# Side-chain swaps in a minibinder against a GreA/GreB family elongation factor

The target was a GreA/GreB family elongation factor from Dokdonella immobilis.

Target sequence: MKKKPEITLSRVDAERLERMLESPDYKSFPGRRELEEEIARARIVEPTQVPASVVTMNSSVRFRIASSGSTFSLTLVYPRDAGRSSDTISILAPVGSALLGLSEGDEIAWPAPGGGMLNVEIVEVTYQPERSGDFAA

Starting binder sequence: MEELIERMKRLAERIEDLEDRGEIMDAFYEILLIMEILASNFGDPEEYLDVEKMERVFDLIERGDYERAKRVLRELIEAYLELLEELRRRR

In silico complex, binder last:
């Protein structure tokens, strides 16, 4: 495959992520360039138009390691919101940036230490702010 | 925190019984995920993310050296379990 699939972002998430990336605090981190590229080619929609199956900022997602069937549940957050519980993951983390904008049934191409790519599958978006009407999350 | 501790304890109990690539790679993924969660939630990534050991494990798995991969994973499991217990006491 020559290109990653297009991700879907709400306009609100796209604007907030772009402002985050312009901040001096986040000018340099692993994966910054890849995140910028994903945002630049994303399908941008209004929050009410985001399909319920899409992982958005502040969504909770259940995913599975393909070979064992083991599942994990995480909430994707902006860095300042990390640490609210032990199940948050920052957008700056490799698994976090790999989740953004994917849909239920998509595979996550998670970069491994040492250069490999690890595959996990999105099983369910268990909470999405856009579907719950909670845009202040 | 209790969930992360329980996951790590289960890994510690099972690591010697893992024999094929898929099982060992799954243990690697679970530890990597816990490391990324700790780095995201509890401060300095260098304090919680042992990138060099994880790179070594991945390379060992790719080369089929599962015995060494398990030995390094066991060291990581023990170290992170001690760290998780310490973090629980502070919180």

All structures here were predicted by computer, and every outcome was judged from the modelled interface rather than measured.

1. The first variant carried E36A, in the binder's second helix. E36 lay against target P94, V95 and W110, hydrogen bonding to W110 and to the backbone of V95. The swap was predicted to be very harmful, and the starting design remained the reference, the design to beat. No reliable bound arrangement emerged for the variant. Alanine probably left this site underfilled, and its methyl group could not replace the hydrogen bonds.

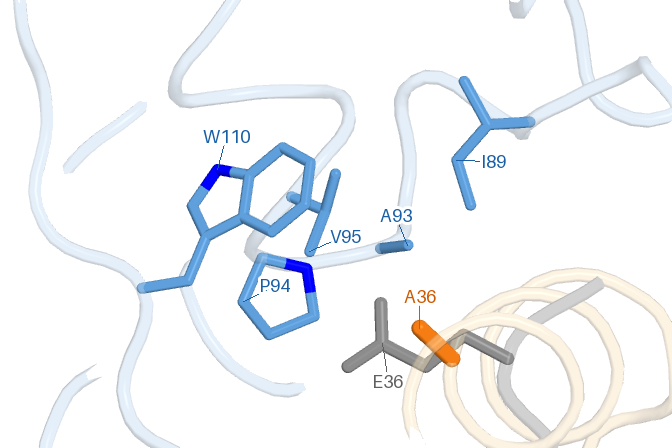
Binder swap E36A near target P94, V95 and W110, with the old side chain gray, the new one orange and target residues blue. Each close-up shows one of several predicted models, with close polar atoms joined by dashes; the text counts only contacts that most of the models share.

2. Further along that helix, N41G removed a side chain that touched and hydrogen bonded to target G83 and T88. This was predicted to be harmless but brought no gain, so the reference stood. Glycine only grazed target A82 and G83, and binder D26 lost its hydrogen bond to the backbone of target S68. The asparagine's bonds apparently added little, perhaps because water could satisfy the same groups.

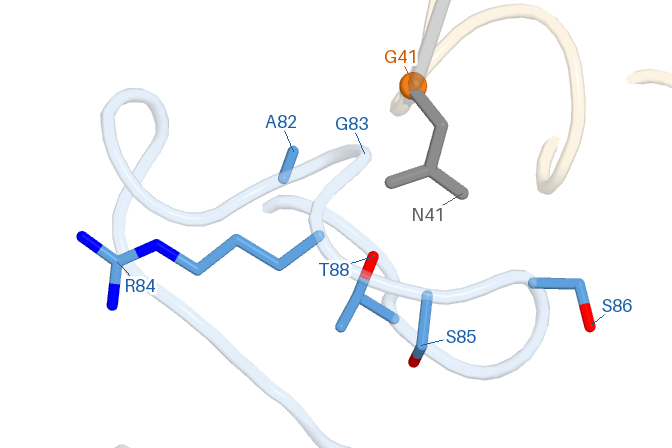
Binder swap N41G beside target A82, G83 and T88.

3. I37P and I77V were made together. Binder I37, in the second helix, rested on target L74, while I77, in the fourth, had no consistent contact with the target. The prediction was of great harm, and the variant could not be placed on the target with confidence. Proline lacks the backbone NH that a helix relies on, making it the likelier culprit, although the swaps were not separated.

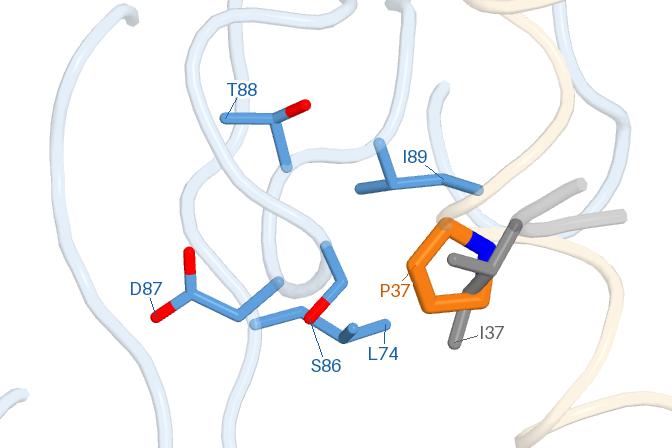
Binder swap I37P, laid onto the reference's pose, near target L74 and I89.

4. L4V shortened a residue in the binder's first helix that just brushed target S86. It was predicted to be harmful. Valine kept no regular contact with the target, but so small a loss hardly explains the result. Its branching close to the backbone may have suited the helix less well than leucine did.

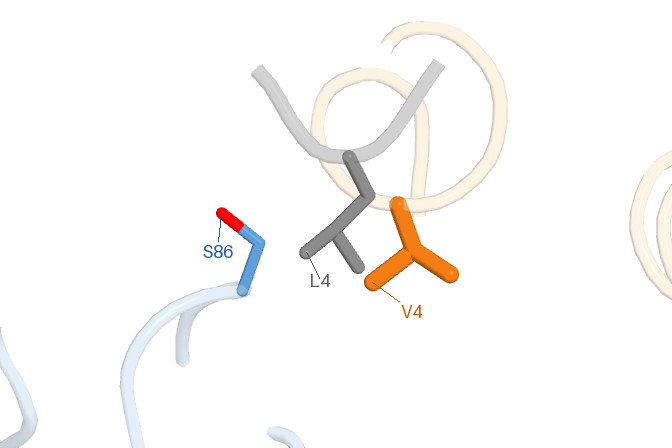
Binder swap L4V beside target S86.

5. I37F put an aromatic ring where the binder's isoleucine met target L74. This swap came out as very harmful in the prediction, with no dependable complex to inspect. Both residues are hydrophobic, so the trouble was probably shape: a broad, rigid ring may not have fitted the space that isoleucine occupied.

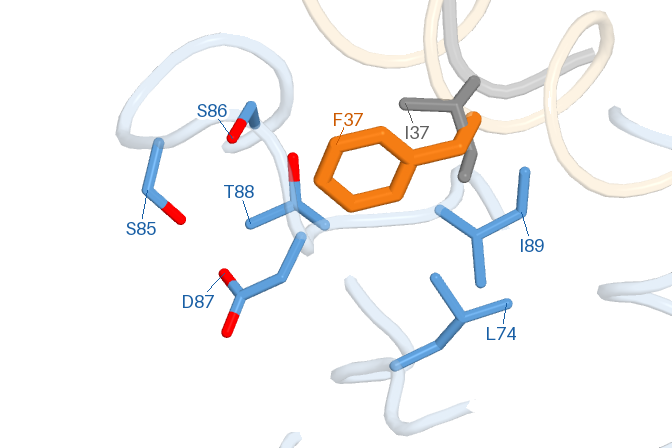
Binder swap I37F, laid onto the reference's pose, near target L74, T88 and I89.

6. R7D reversed a charge in the binder's first helix, where arginine lay against target F72 and hydrogen bonded to the backbone of T71. The predicted effect was severely harmful, and the binding arrangement became uncertain. Aspartate is much shorter and cannot donate a hydrogen bond to a backbone carbonyl, so it probably could do neither of arginine's jobs.

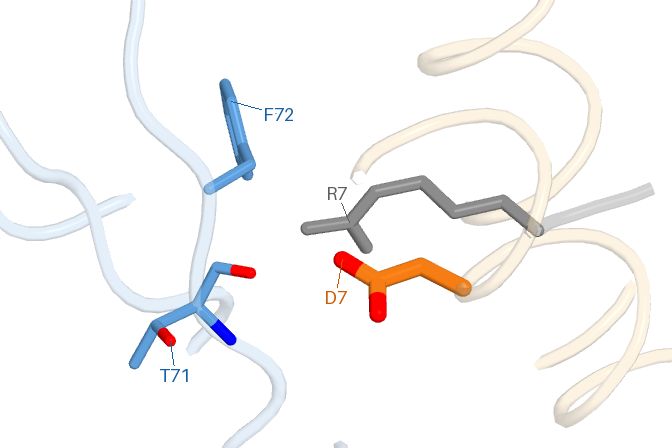
Binder swap R7D beside target T71 and F72.

7. The next variant combined L4E with E36L. Binder L4 lightly touched target S86, while E36 contacted target P94 and hydrogen bonded to V95 and W110. Together the swaps were predicted to be very harmful, leaving no trustworthy model of the complex. As with alanine, losing the carboxylate at position 36 was a plausible cause, but L4E could have shared the blame.

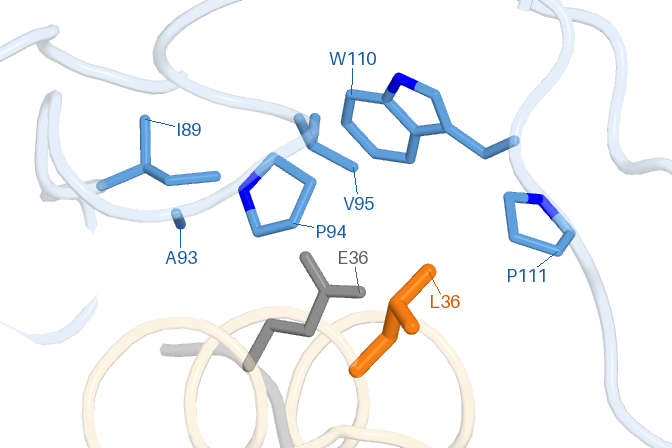
Binder swap E36L among target P94, V95 and W110.

8. S40P replaced a serine late in the binder's second helix that touched target I89 and hydrogen bonded to the backbone of S90. Modelling rated it harmful. Proline met target A82 instead, while binder N41 lost its hold on target G83 and binder L32 came away from target W110. The missing hydroxyl and a distorted helix may both have mattered.

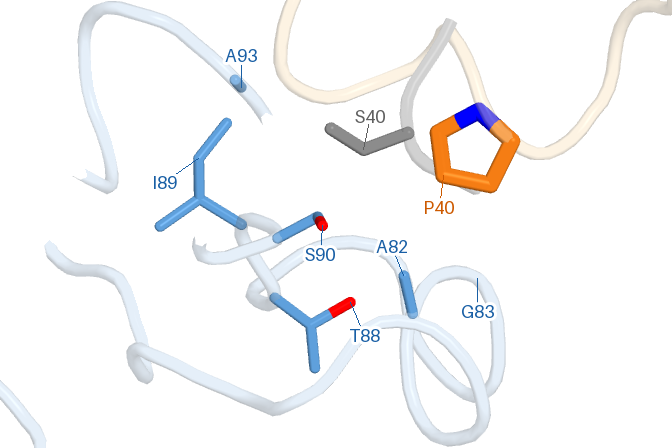
Binder swap S40P near target A82, I89 and S90.

9. L32A trimmed a leucine in the binder's second helix that sat against target W110 and P113. The swap was predicted to be helpful, and this variant became the reference. Alanine still touched target P113, and binder Y29 gained contact with target M117. Some interactions disappeared, including hydrogen bonds from binder D26 to target S68 and from binder E36 to target W110. Leucine may have crowded this spot, so that relieving it outweighed those losses.

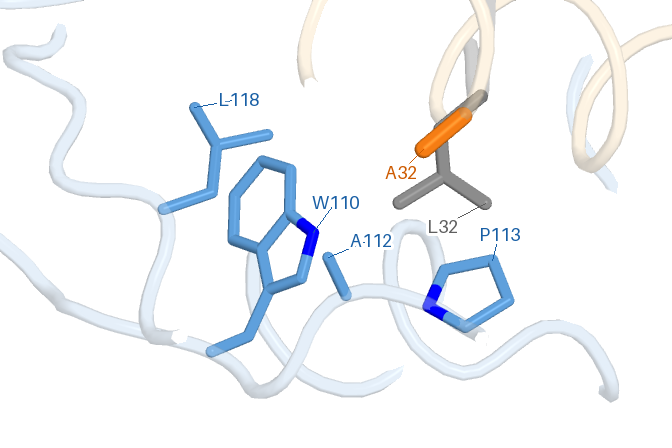
Binder swap L32A beside target W110 and P113.

10. R91H changed the binder's C-terminal residue, which only skimmed target G83. The computed effect was neutral, and the swap was not kept. Histidine made no lasting contact, although binder F42 now touched target S86. A probably mobile chain end seemed to have little influence on the interface.

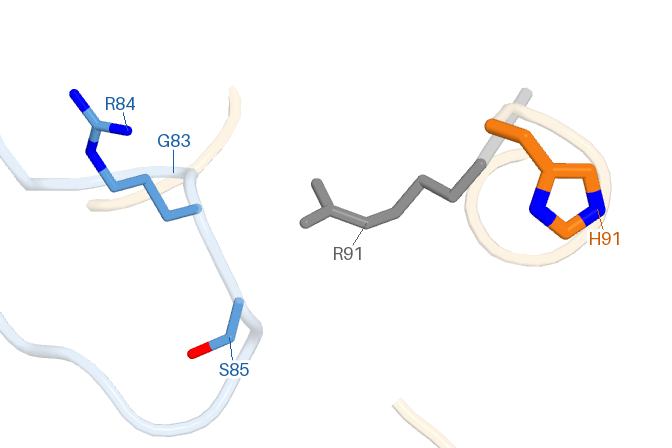
Binder swap R91H near target G83, R84 and S85.

11. N41Q lengthened the binder amide that hydrogen bonded to target G83 and T88. Predicted to be helpful, it joined L32A in the reference. Glutamine stayed against target G83 and bonded to the backbones of S86 and T88. Binder I37, P45 and E46 gained contacts with target I89, A93 and P30, respectively, while binder Y29 let go of target M117. Since glycine had been tolerated here, the benefit may have come from a small shift in the binder's seating more than from the amide's own bonds.

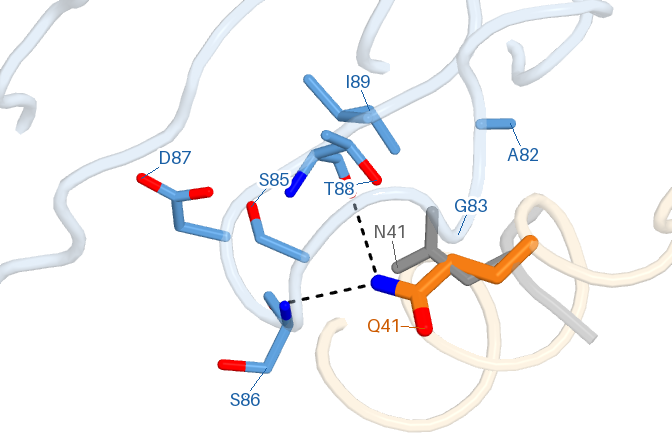
Binder swap N41Q beside target G83, S86 and T88.

12. Y29M and E30L altered neighbors in the binder's second helix. Y29 lay on target A112 and L118, and E30 touched target F72 and hydrogen bonded to S70. The pair was predicted to do great harm. Methionine reached target L118 and V120, and leucine kept the F72 contact without the bond to S70. Binder I34 and I37 both lost contact with target F72, and I37 also with target I89. This suggested looser packing along the helix, which could not be pinned on either swap alone.

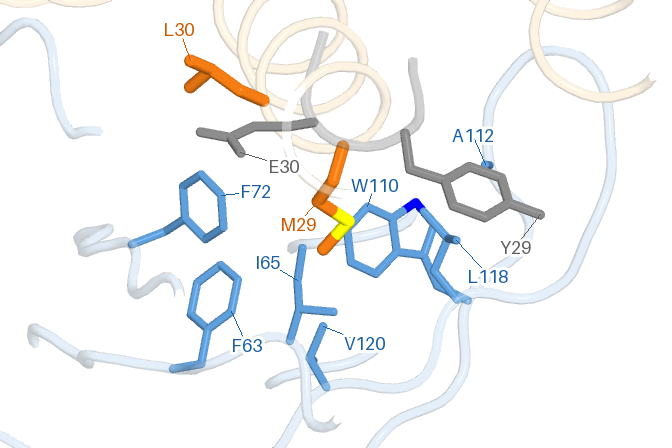
Binder swaps Y29M and E30L near target F72, L118 and V120.

13. E30I changed only the binder glutamate that met target S70 and F72. A harmful effect was predicted. Isoleucine made just glancing contact with target I65, S70 and F72. Binder Y29 regained target M117, but binder I34, P45 and E46 lost their contacts with target F72, A93 and P30. Position 30 seemed to need a polar partner for the hydroxyl of target S70, which neither isoleucine nor leucine could be.

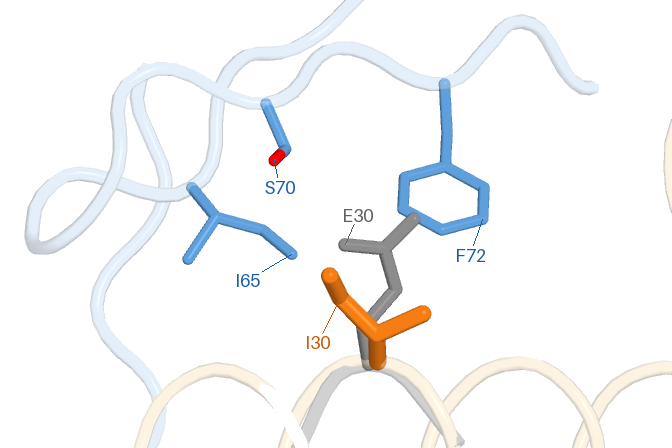
Binder swap E30I beside target I65, S70 and F72.

14. L33Y was paired with I37P in the binder's second helix. L33 nestled among target F63, F72, V95 and W110, and I37 leaned on target F72, L74 and I89. This combination was predicted to be very harmful and gave no convincing bound structure. Tyrosine may have been too large and polar for the pocket, and proline may have disrupted the helix; either could have been enough.

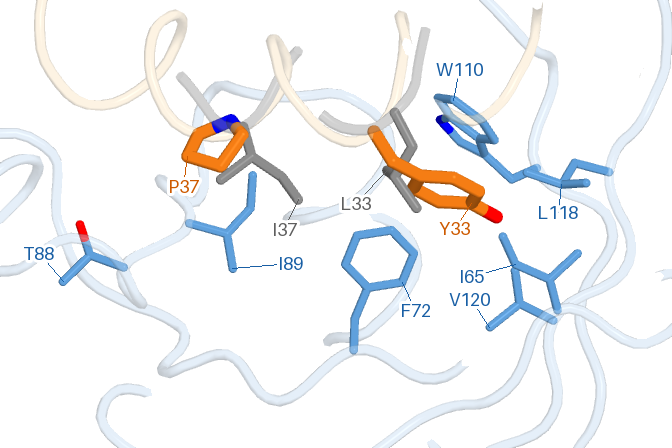
Binder swaps L33Y and I37P, laid onto the reference's pose, near target F72, I89 and W110.

15. Y29L came with E55R. Binder Y29 contacted target A112 and L118, while E55, in the binder's third helix, touched target G114. The prediction found the pair helpful, and both entered the reference. Leucine settled on target G116 and L118, and arginine remained at G114. Binder L4, E30 and V51 gained contacts with target F72, I65 and P113, respectively, as binder D26 left target S67 and S68. A smaller residue at 29 may have let the binder sit more snugly, but the charge reversal at 55 could also have contributed.

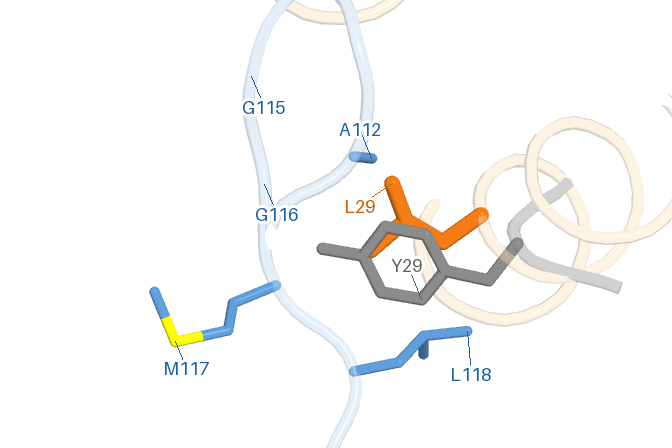
Binder swap Y29L near target A112, G116 and L118.

16. A32L restored the binder's original leucine where alanine now only grazed target W110. It was predicted to be very harmful. Leucine pressed on target W110 and P113, and binder D26 regained hydrogen bonds to target S67. However, binder L4 lost target F72, binder L29 lost target G116, and binder E30 lost its bond to target S70. Together with L32A, this suggested that bulk here bought local contact at the expense of the wider fit.

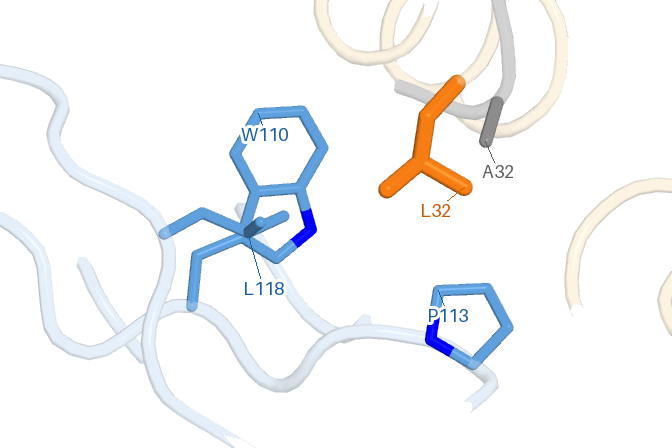
Binder swap A32L beside target W110, P113 and L118.

17. Q41S shortened the binder glutamine that touched target G83 and hydrogen bonded to the backbone of T88. The change was predicted to be harmless, with no advantage, so glutamine stayed. Serine made only faint contact with target A82, G83 and T88. Again the hydrogen bonds at this position appeared dispensable, and the contacts did not explain why serine matched glutamine when asparagine had not.

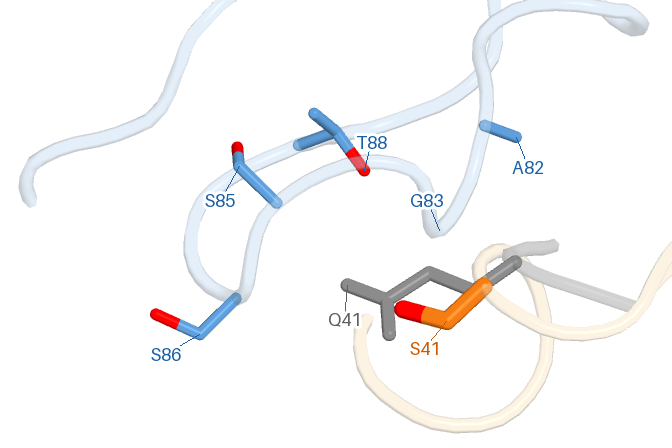
Binder swap Q41S near target A82, G83 and T88.

18. L33K placed a charged side chain where the binder's leucine was surrounded by target I65, F72, V95, W110 and L118. Severe harm was predicted, and the variant had no well-defined position on the target. Burying lysine among these nonpolar residues would probably strip water from its charge without supplying a partner.

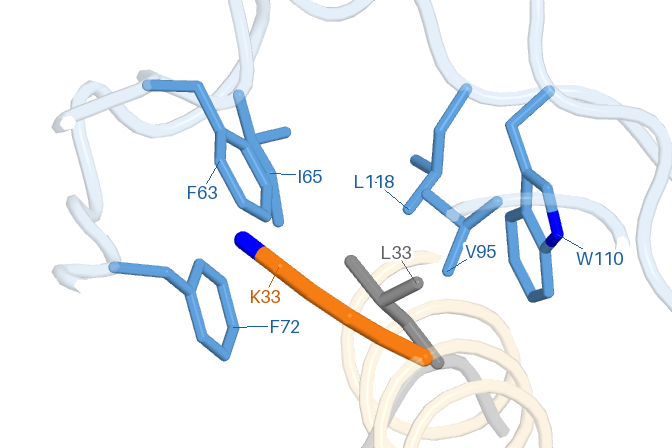
Binder swap L33K, laid onto the reference's pose, among target I65, F72, V95, W110 and L118.

The best design overall was variant 15, which carried Y29L, L32A, N41Q and E55R. It was predicted to be far better than the starting design, and its interface was modelled with confidence.

Final binder sequence: MEELIERMKRLAERIEDLEDRGEIMDAFLEIALIMEILASQFGDPEEYLDVEKMRRVFDLIERGDYERAKRVLRELIEAYLELLEELRRRR

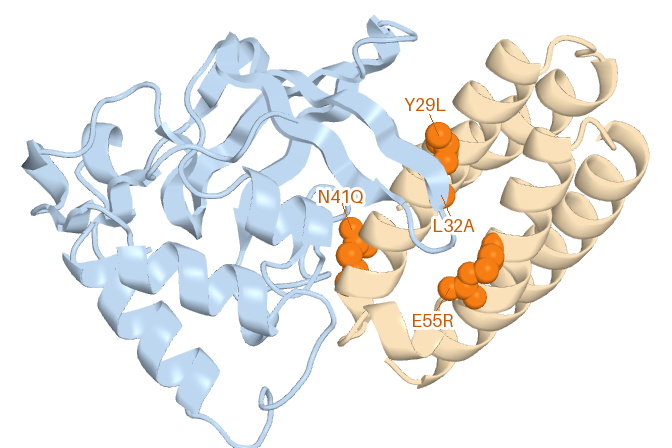
The whole final complex, with the target pale blue, the binder pale orange and the side chains that differ from the start as orange spheres.

Against this target, the predictions favored a binder whose second helix laid medium-sized aliphatic side chains on a hydrophobic patch: binder L33 among target I65, F72, V95, W110 and L118, and binder I37 against target F72, L74 and I89. Around them, they favored polar groups able to reach specific partners. Binder E36 bonded to target V95 and W110, binder R7 to target T71, binder E30 to target S70, and binder S40 to target S90.

They also favored a small residue, alanine, at binder position 32 opposite target W110. Binder L29 and R55 were supported only as a pair. Position 41 was forgiving, with glutamine preferred to asparagine and serine about as good, and position 91 accepted histidine. The changes to avoid, by these predictions, were a charge at 33, an aromatic ring at 37, bulk at 32, aspartate at 7, valine at 4, nonpolar replacements for the glutamates at 30 and 36, and proline in the second helix.